Biochemist: What is the target, and where is its site?

Structural biologist: It is 30S ribosomal protein S6 from Mucoromycota. The site spans a helix face and neighbouring strands and loops.

Biochemist: The target sequence is: MVFYELFCISRTRLVEANLKDLVKQTSLIVMNKGGVVRNLKPMGEKQLPYRIRKHQEYHVQGYQWLMQFDANPTVVNEINKKLKIDPRVLRHAVIRLGSKLEDVVVSAEKTGTRV

The starting nanobody, numbered sequentially, is: EVQLVESGGGVVQPGRSLRLSCAASGFTISSTSMHWVRQAPGKGLEWIGNINKDGNTRYNPSLKSLVTISRDDSTNTLYLQMNSLRAEDTAIYYCARSLFDWLEIALAYWGKGTLVTVSS

Computed backbone of the complex, before any changes:
Amino acid sequence: MVFYELFCISRTRLVEANLKDLVKQTSLIVMNKGGVVRNLKPMGEKQLPYRIRKHQEYHVQGYQWLMQFDANPTVVNEINKKLKIDPRVLRHAVIRLGSKLEDVVVSAEKTGTRV
Amino acid sequence: EVQLVESGGGVVQPGRSLRLSCAASGFTISSTSMHWVRQAPGKGLEWIGNINKDGNTRYNPSLKSLVTISRDDSTNTLYLQMNSLRAEDTAIYYCARSLFDWLEIALAYWGKGTLVTVSS
């Protein structure tokens, strides 16, 4: 298992349930292969730095979110494939953060971290 | 405040069994999905399995035959039974609570872990 970060820009005007479904489907790709989702951070709706054309439409705003997760490298390929074709996704990127033990544990009391 | 305290780790010989405990306080473990996760030295986190509100369990397919998750609601304690331990099961074992009801696999509130070393 390797530690990764997914940055995703979703189209705006998704019903909340539809956005949660996208996040859930992406998270299940990780879990179904024995991975762990450590953190899920909504970053809100933001103006894009430039107009994006995706799935035959132009977009000037996007909903940004982050997912930090542990997975085998083959899982990253599955995530990239899914998100590339998903009509709700405008852009995404996965970066490798590391695998060090010290990156792992957050006490709820100590940090108050939400995942 | 939510606290999770794992215990029962130690040095064990290959082929033996070990039961880990996770004492929870600040919430009722039957009100949420509870998980076991492990981390081998120098590696990322690996999901072991969970027990949901209804008492149904799910396991990582690669570990399914080796592990059993249970809970005792009267003591608010989560358990992990591990059988036929191998050197590759050497890891820090954590219990964790799900963050969202709609996304049971997103984990928050982690214990500090208990070390299991499987060696001759």

How do they meet?

Structural biologist: The binder's CDR3 loop lies against the helix, while its framework residues Val37, Leu45 and Trp110 touch target Val36. Every structure and binding effect here is computed by prediction, not measured. Each mutant is compared with the baseline, the best design so far.

Biochemist: What do R58K, L107F and Y109N do to the binder?

Structural biologist: Predicted affinity holds level. The pose shifts and Phe107 rests on target Val36, which leucine only grazes, but Lys58 and Asn109 find no steady partner.

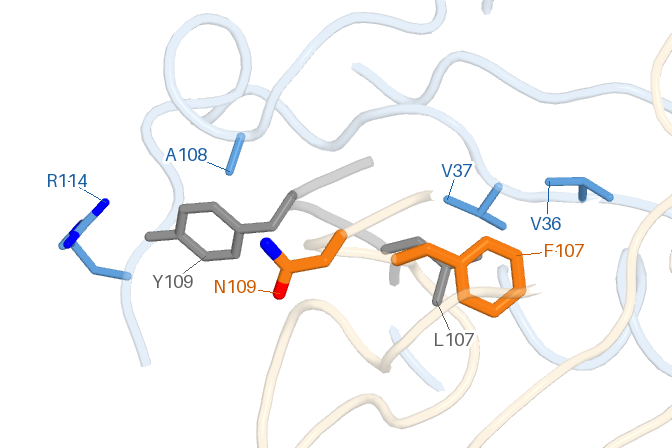
L107F and Y109N near target Val36, Val37 and Arg114, with old side chains gray, new ones orange and target residues blue. Here and below, any dashes link polar atoms that lie close in one sampled model; the description keeps to bonds found in a majority of the models.

Biochemist: And I105W?

Structural biologist: It underperforms in silico. Ile105 sits against target Ser27, Leu28 and Met31, whereas the mutant cannot be placed confidently. Tryptophan may be too bulky for that stretch of helix.

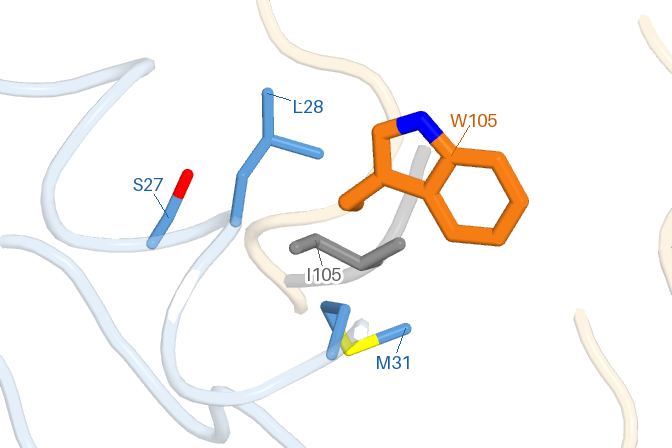
I105W with target Ser27, Leu28 and Met31.

Biochemist: What about I105H?

Structural biologist: Predicted binding is about the same. Histidine keeps isoleucine's partners and adds target Lys24, so a smaller, polar ring seems tolerated.

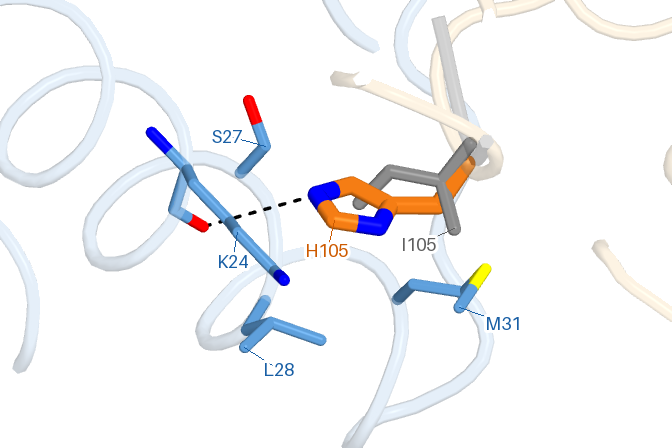
I105H with target Lys24, Ser27, Leu28 and Met31.

Biochemist: How does L107I fare?

Structural biologist: It ties with the baseline in silico. In a shifted pose, glancing contacts give way to a backbone hydrogen bond with target Val37, without evident benefit.

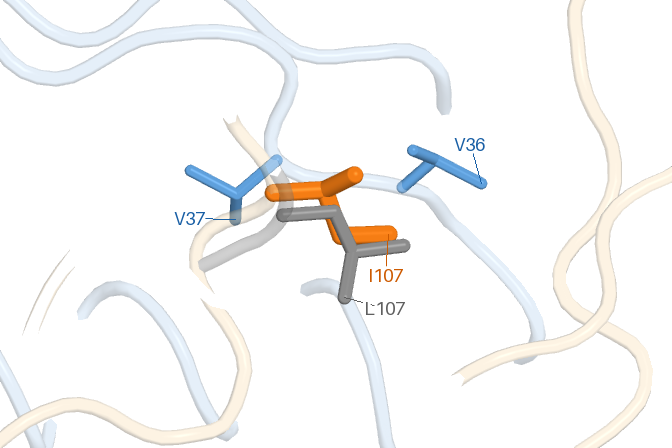
L107I with target Val36 and Val37.

Biochemist: And L103I, I105L and A106V together?

Structural biologist: Predicted affinity hardly moves, though the pose does. Ile103 adds target Val23 to Lys24, Leu105 keeps the same helix partners, and Val106 settles against target Val37. These similar hydrophobic side chains appear to do similar jobs.

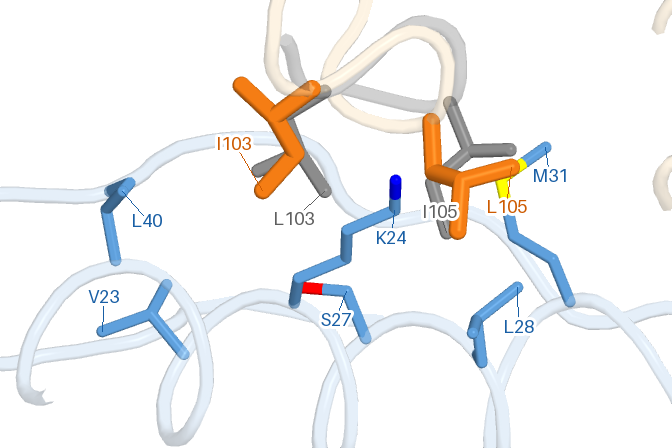
I105L and L103I with target Val23, Lys24, Ser27, Leu28 and Met31.

Biochemist: What happens with L99I, F100M and W102R?

Structural biologist: Predicted affinity rises, making this the baseline. Position 102 trades packing against target Lys20 and Val23 for a salt bridge to target Glu16. Position 99 still lacks steady contact, and 100 still only brushes target Leu40. The pose shifts, bringing binder Pro61 onto target Asn32 and costing binder Leu45 its packing on the strands. This mutant alone cannot say which change helps.

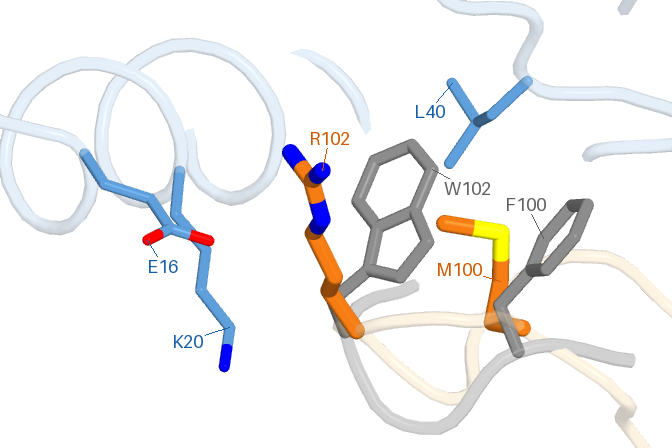
W102R and F100M with target Glu16, Lys20 and Leu40, the old binder overlaid on the new pose.

Biochemist: What about M100Y, L103Y and A106Y?

Structural biologist: They are predicted to impair binding. Leu103 lies against target Lys20, Val23 and Lys24, but in the altered pose neither Tyr103 nor Tyr100 holds a contact. Tyr106 touches target Asn39, as alanine does. The lost helix packing may contribute.

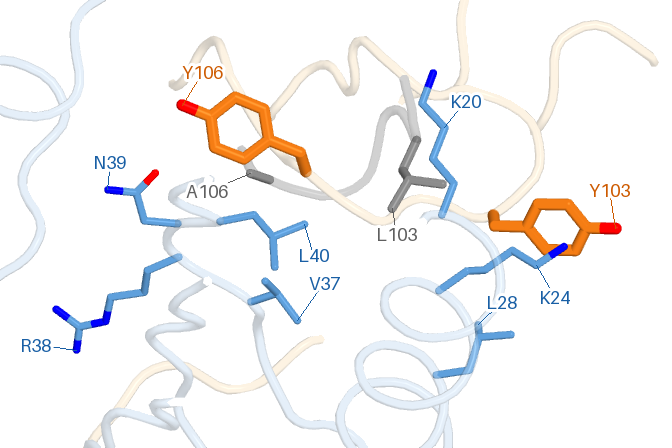
A106Y and L103Y with target Lys20, Lys24, Asn39 and Leu40.

Biochemist: And R102W?

Structural biologist: It outperforms the baseline in silico and is kept. The salt bridge goes, and tryptophan covers target Val23, Leu40 and Pro42, a hydrophobic patch that plausibly suits a broad ring. The earlier gain therefore probably comes from the changes at 99 and 100.

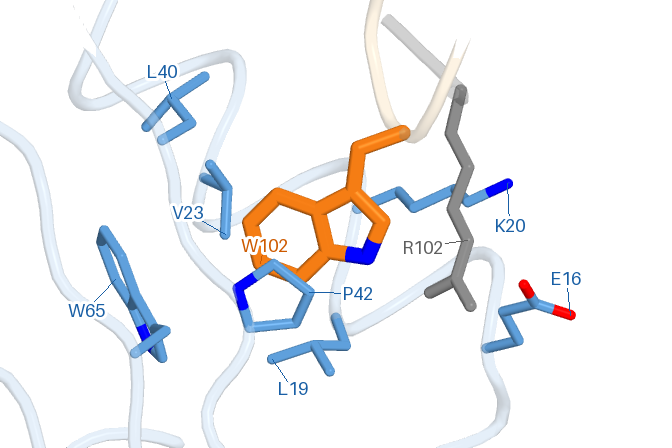
R102W with target Glu16, Val23, Leu40 and Pro42.

Biochemist: How about I99G, D101E, I105H and L107I?

Structural biologist: Together they are predicted to improve binding, and all carry forward. His105 gives up target Val37 and Leu40 but gains Leu28 and a hydrogen bond to Ser27, which isoleucine's side chain cannot form. Binder Glu104 gains a salt bridge to target Lys24. Ile107 keeps the backbone bond to target Val37, while 99 and 101 remain without steady contacts. I105H and L107I are each neutral in the starting design, so the gain may depend on context or on the other changes.

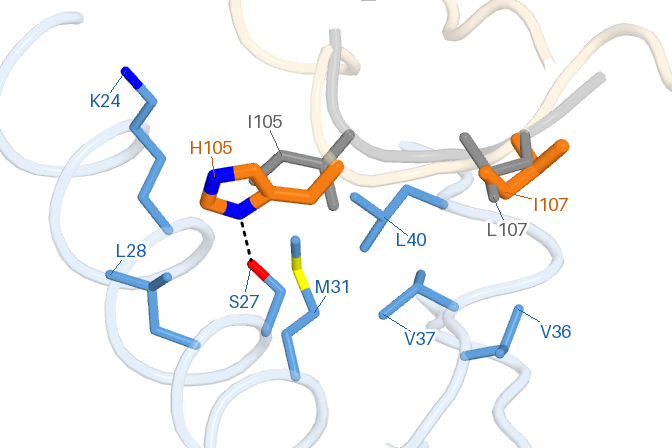
I105H and L107I with target Lys24, Ser27, Leu28, Met31 and Val37.

Biochemist: What do W102Q, H105I and Y109S do?

Structural biologist: Predicted affinity falls. Gln102 hydrogen-bonds to the backbone of target Leu40, replacing tryptophan's packing on Lys20, Val23 and Pro42. The pose moves, and the bonds from binder 105 to target Ser27 and binder 109 to target Arg114 disappear, as does Glu104's salt bridge. Any of these losses could matter.

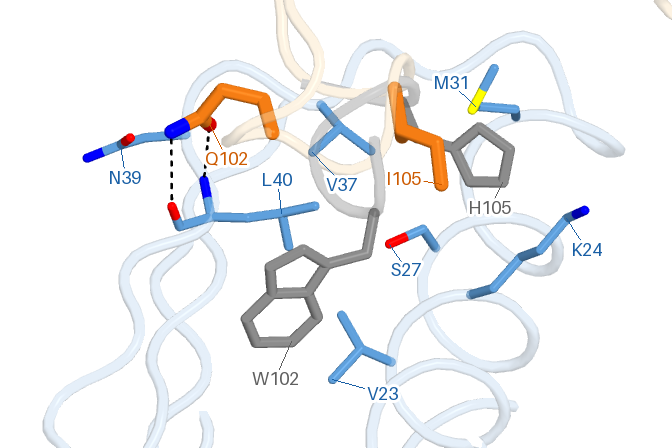
H105I and W102Q with target Val23, Lys24, Ser27 and Leu40.

Biochemist: And T32Y, L103E, E104D and H105Y?

Structural biologist: The predictions show little difference. Tyr105 stays on the helix without the hydrogen bond, Asp104 loses the salt bridge, and Glu103 only skims target Leu40, where leucine packs. Position 32 has no steady contact either way. Neither polar bond seems indispensable.

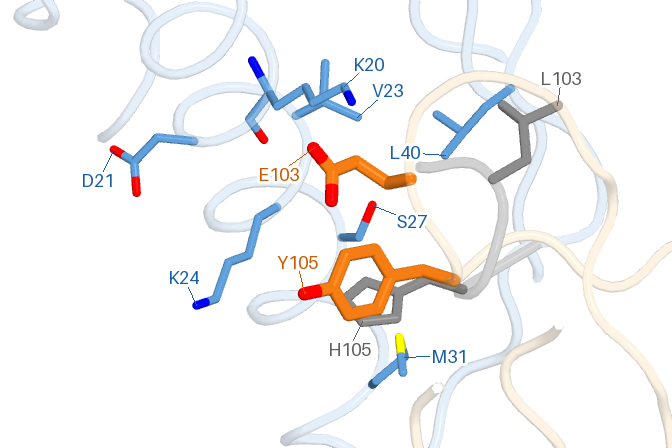
H105Y and L103E with target Lys24, Ser27, Met31 and Leu40.

Biochemist: What about M100F alone?

Structural biologist: Predicted affinity falls sharply. Met100 has no steady target contact, while phenylalanine presses on target Leu40. The pose shifts, separating binder Trp102 from target Pro42, binder Arg58 from target Leu28, and binder Pro61 from target Asn32, despite new framework contacts elsewhere. The rigid ring may disturb a fit that flexible methionine allows.

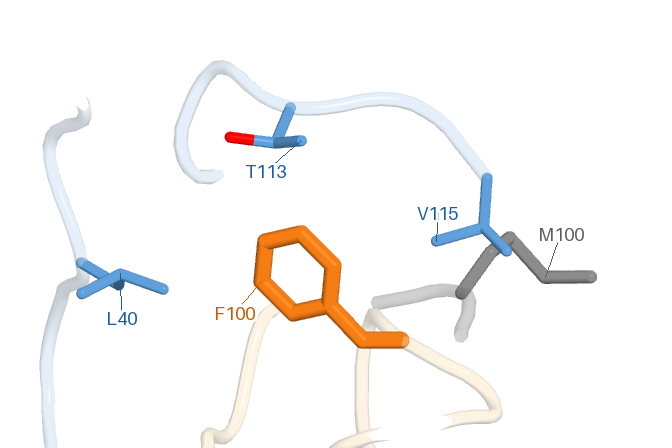
M100F with target Leu40, Thr113 and Val115.

Biochemist: And S98G?

Structural biologist: This mutant outperforms in silico and becomes the baseline. Neither residue steadily touches the target, though binder Leu103 now reaches target Pro42. Direct contacts at 98 don't explain it, but glycine's backbone freedom may let the loop settle better.

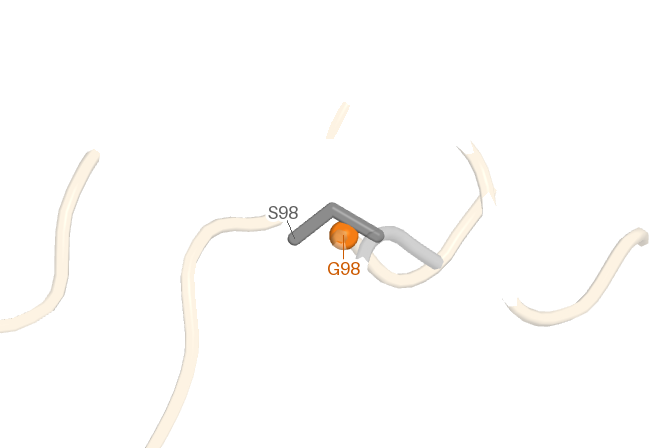
S98G, with no target residue near enough to draw.

Biochemist: How do W102T, A106L and Y109Q fare?

Structural biologist: They underperform badly in silico, and no reliable pose emerges. In the baseline, Trp102 covers its patch, Ala106 fits against target Asn39 and Leu40, and Tyr109 has no steady partner. Shrinking 102 or crowding 106 could be responsible.

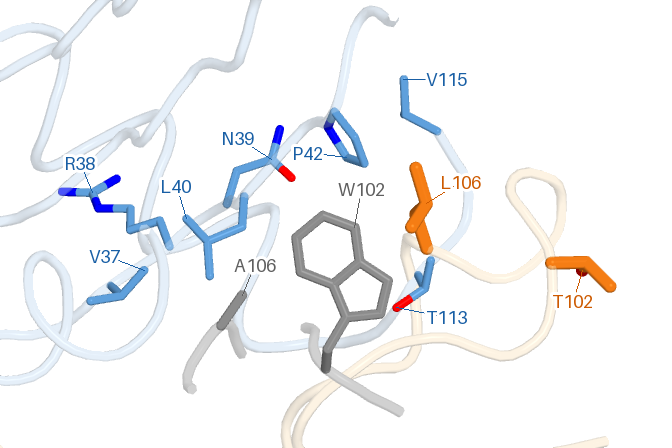
A106L and W102T overlaid on the earlier pose, with target Asn39, Leu40 and Pro42.

Biochemist: What about W102Y, L103Y and Y109R?

Structural biologist: They are predicted to impair binding severely. In a shifted pose, Tyr102 keeps target Lys20 but loses Val23 and Pro42, and His105 loses its hydrogen bond. Tyr103 adds target Leu40, apparently without compensating, and 109 remains unengaged.

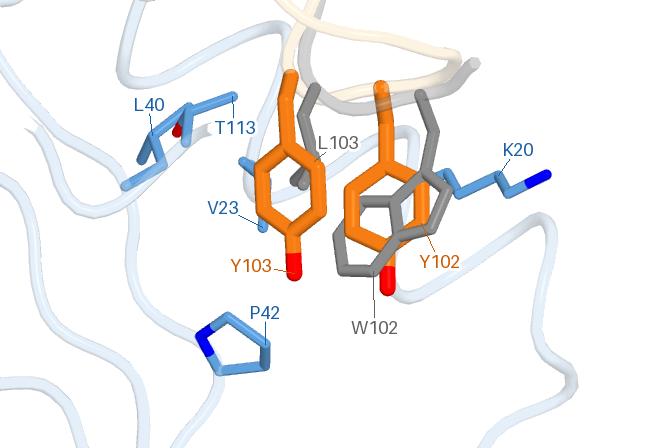
W102Y and L103Y with target Lys20, Val23, Leu40 and Pro42.

Biochemist: And W102F, L103D and H105V?

Structural biologist: Predicted affinity falls steeply. Phe102 merely grazes target Lys20, and Val105 loses target Lys24, Leu28 and the Ser27 hydrogen bond. Asp103 leaves target Pro42 and bonds to that serine, but puts a charge beside the target's hydrophobic Val23 and Leu40, which may be costly.

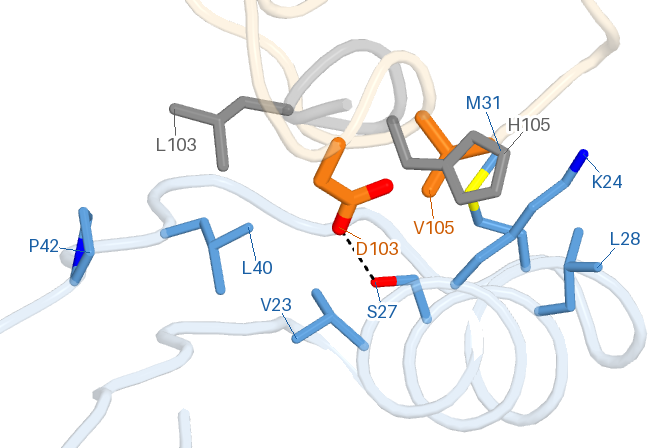
H105V and L103D with target Val23, Ser27, Met31 and Leu40.

Biochemist: Which design is best overall?

Structural biologist: The one carrying S98G, L99G, F100M, D101E, I105H and L107I, which far outperforms the start in silico and has a confidently predicted interface: EVQLVESGGGVVQPGRSLRLSCAASGFTISSTSMHWVRQAPGKGLEWIGNINKDGNTRYNPSLKSLVTISRDDSTNTLYLQMNSLRAEDTAIYYCARGGMEWLEHAIAYWGKGTLVTVSS

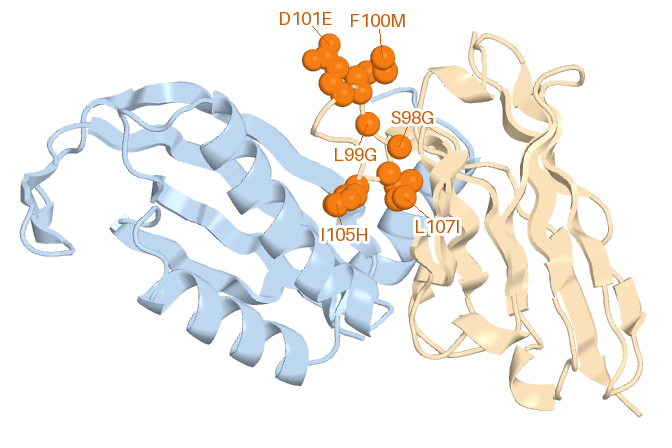
The final complex, target pale blue and binder pale orange, with side chains that differ from the start as orange spheres.

Biochemist: So what does this target want from a binder?

Structural biologist: The predictions favor tryptophan at 102, over target Lys20, Val23 and Pro42, and histidine at 105, along the helix around target Ser27, although isoleucine, leucine and tyrosine are tolerated there in some settings. Leucine or isoleucine at 107 pairs its backbone with target Val37. In the framework, Trp47 holds target Met31 and Gly34, while Val37, Leu45 and Trp110 surround target Val36.

They also favor glycine at 98 and methionine at 100, probably for loop shape. They argue against phenylalanine at 100 and tryptophan at 105 and, less certainly because those changes come in groups, against smaller residues at 102, tyrosine at 103 and bulky residues at 106.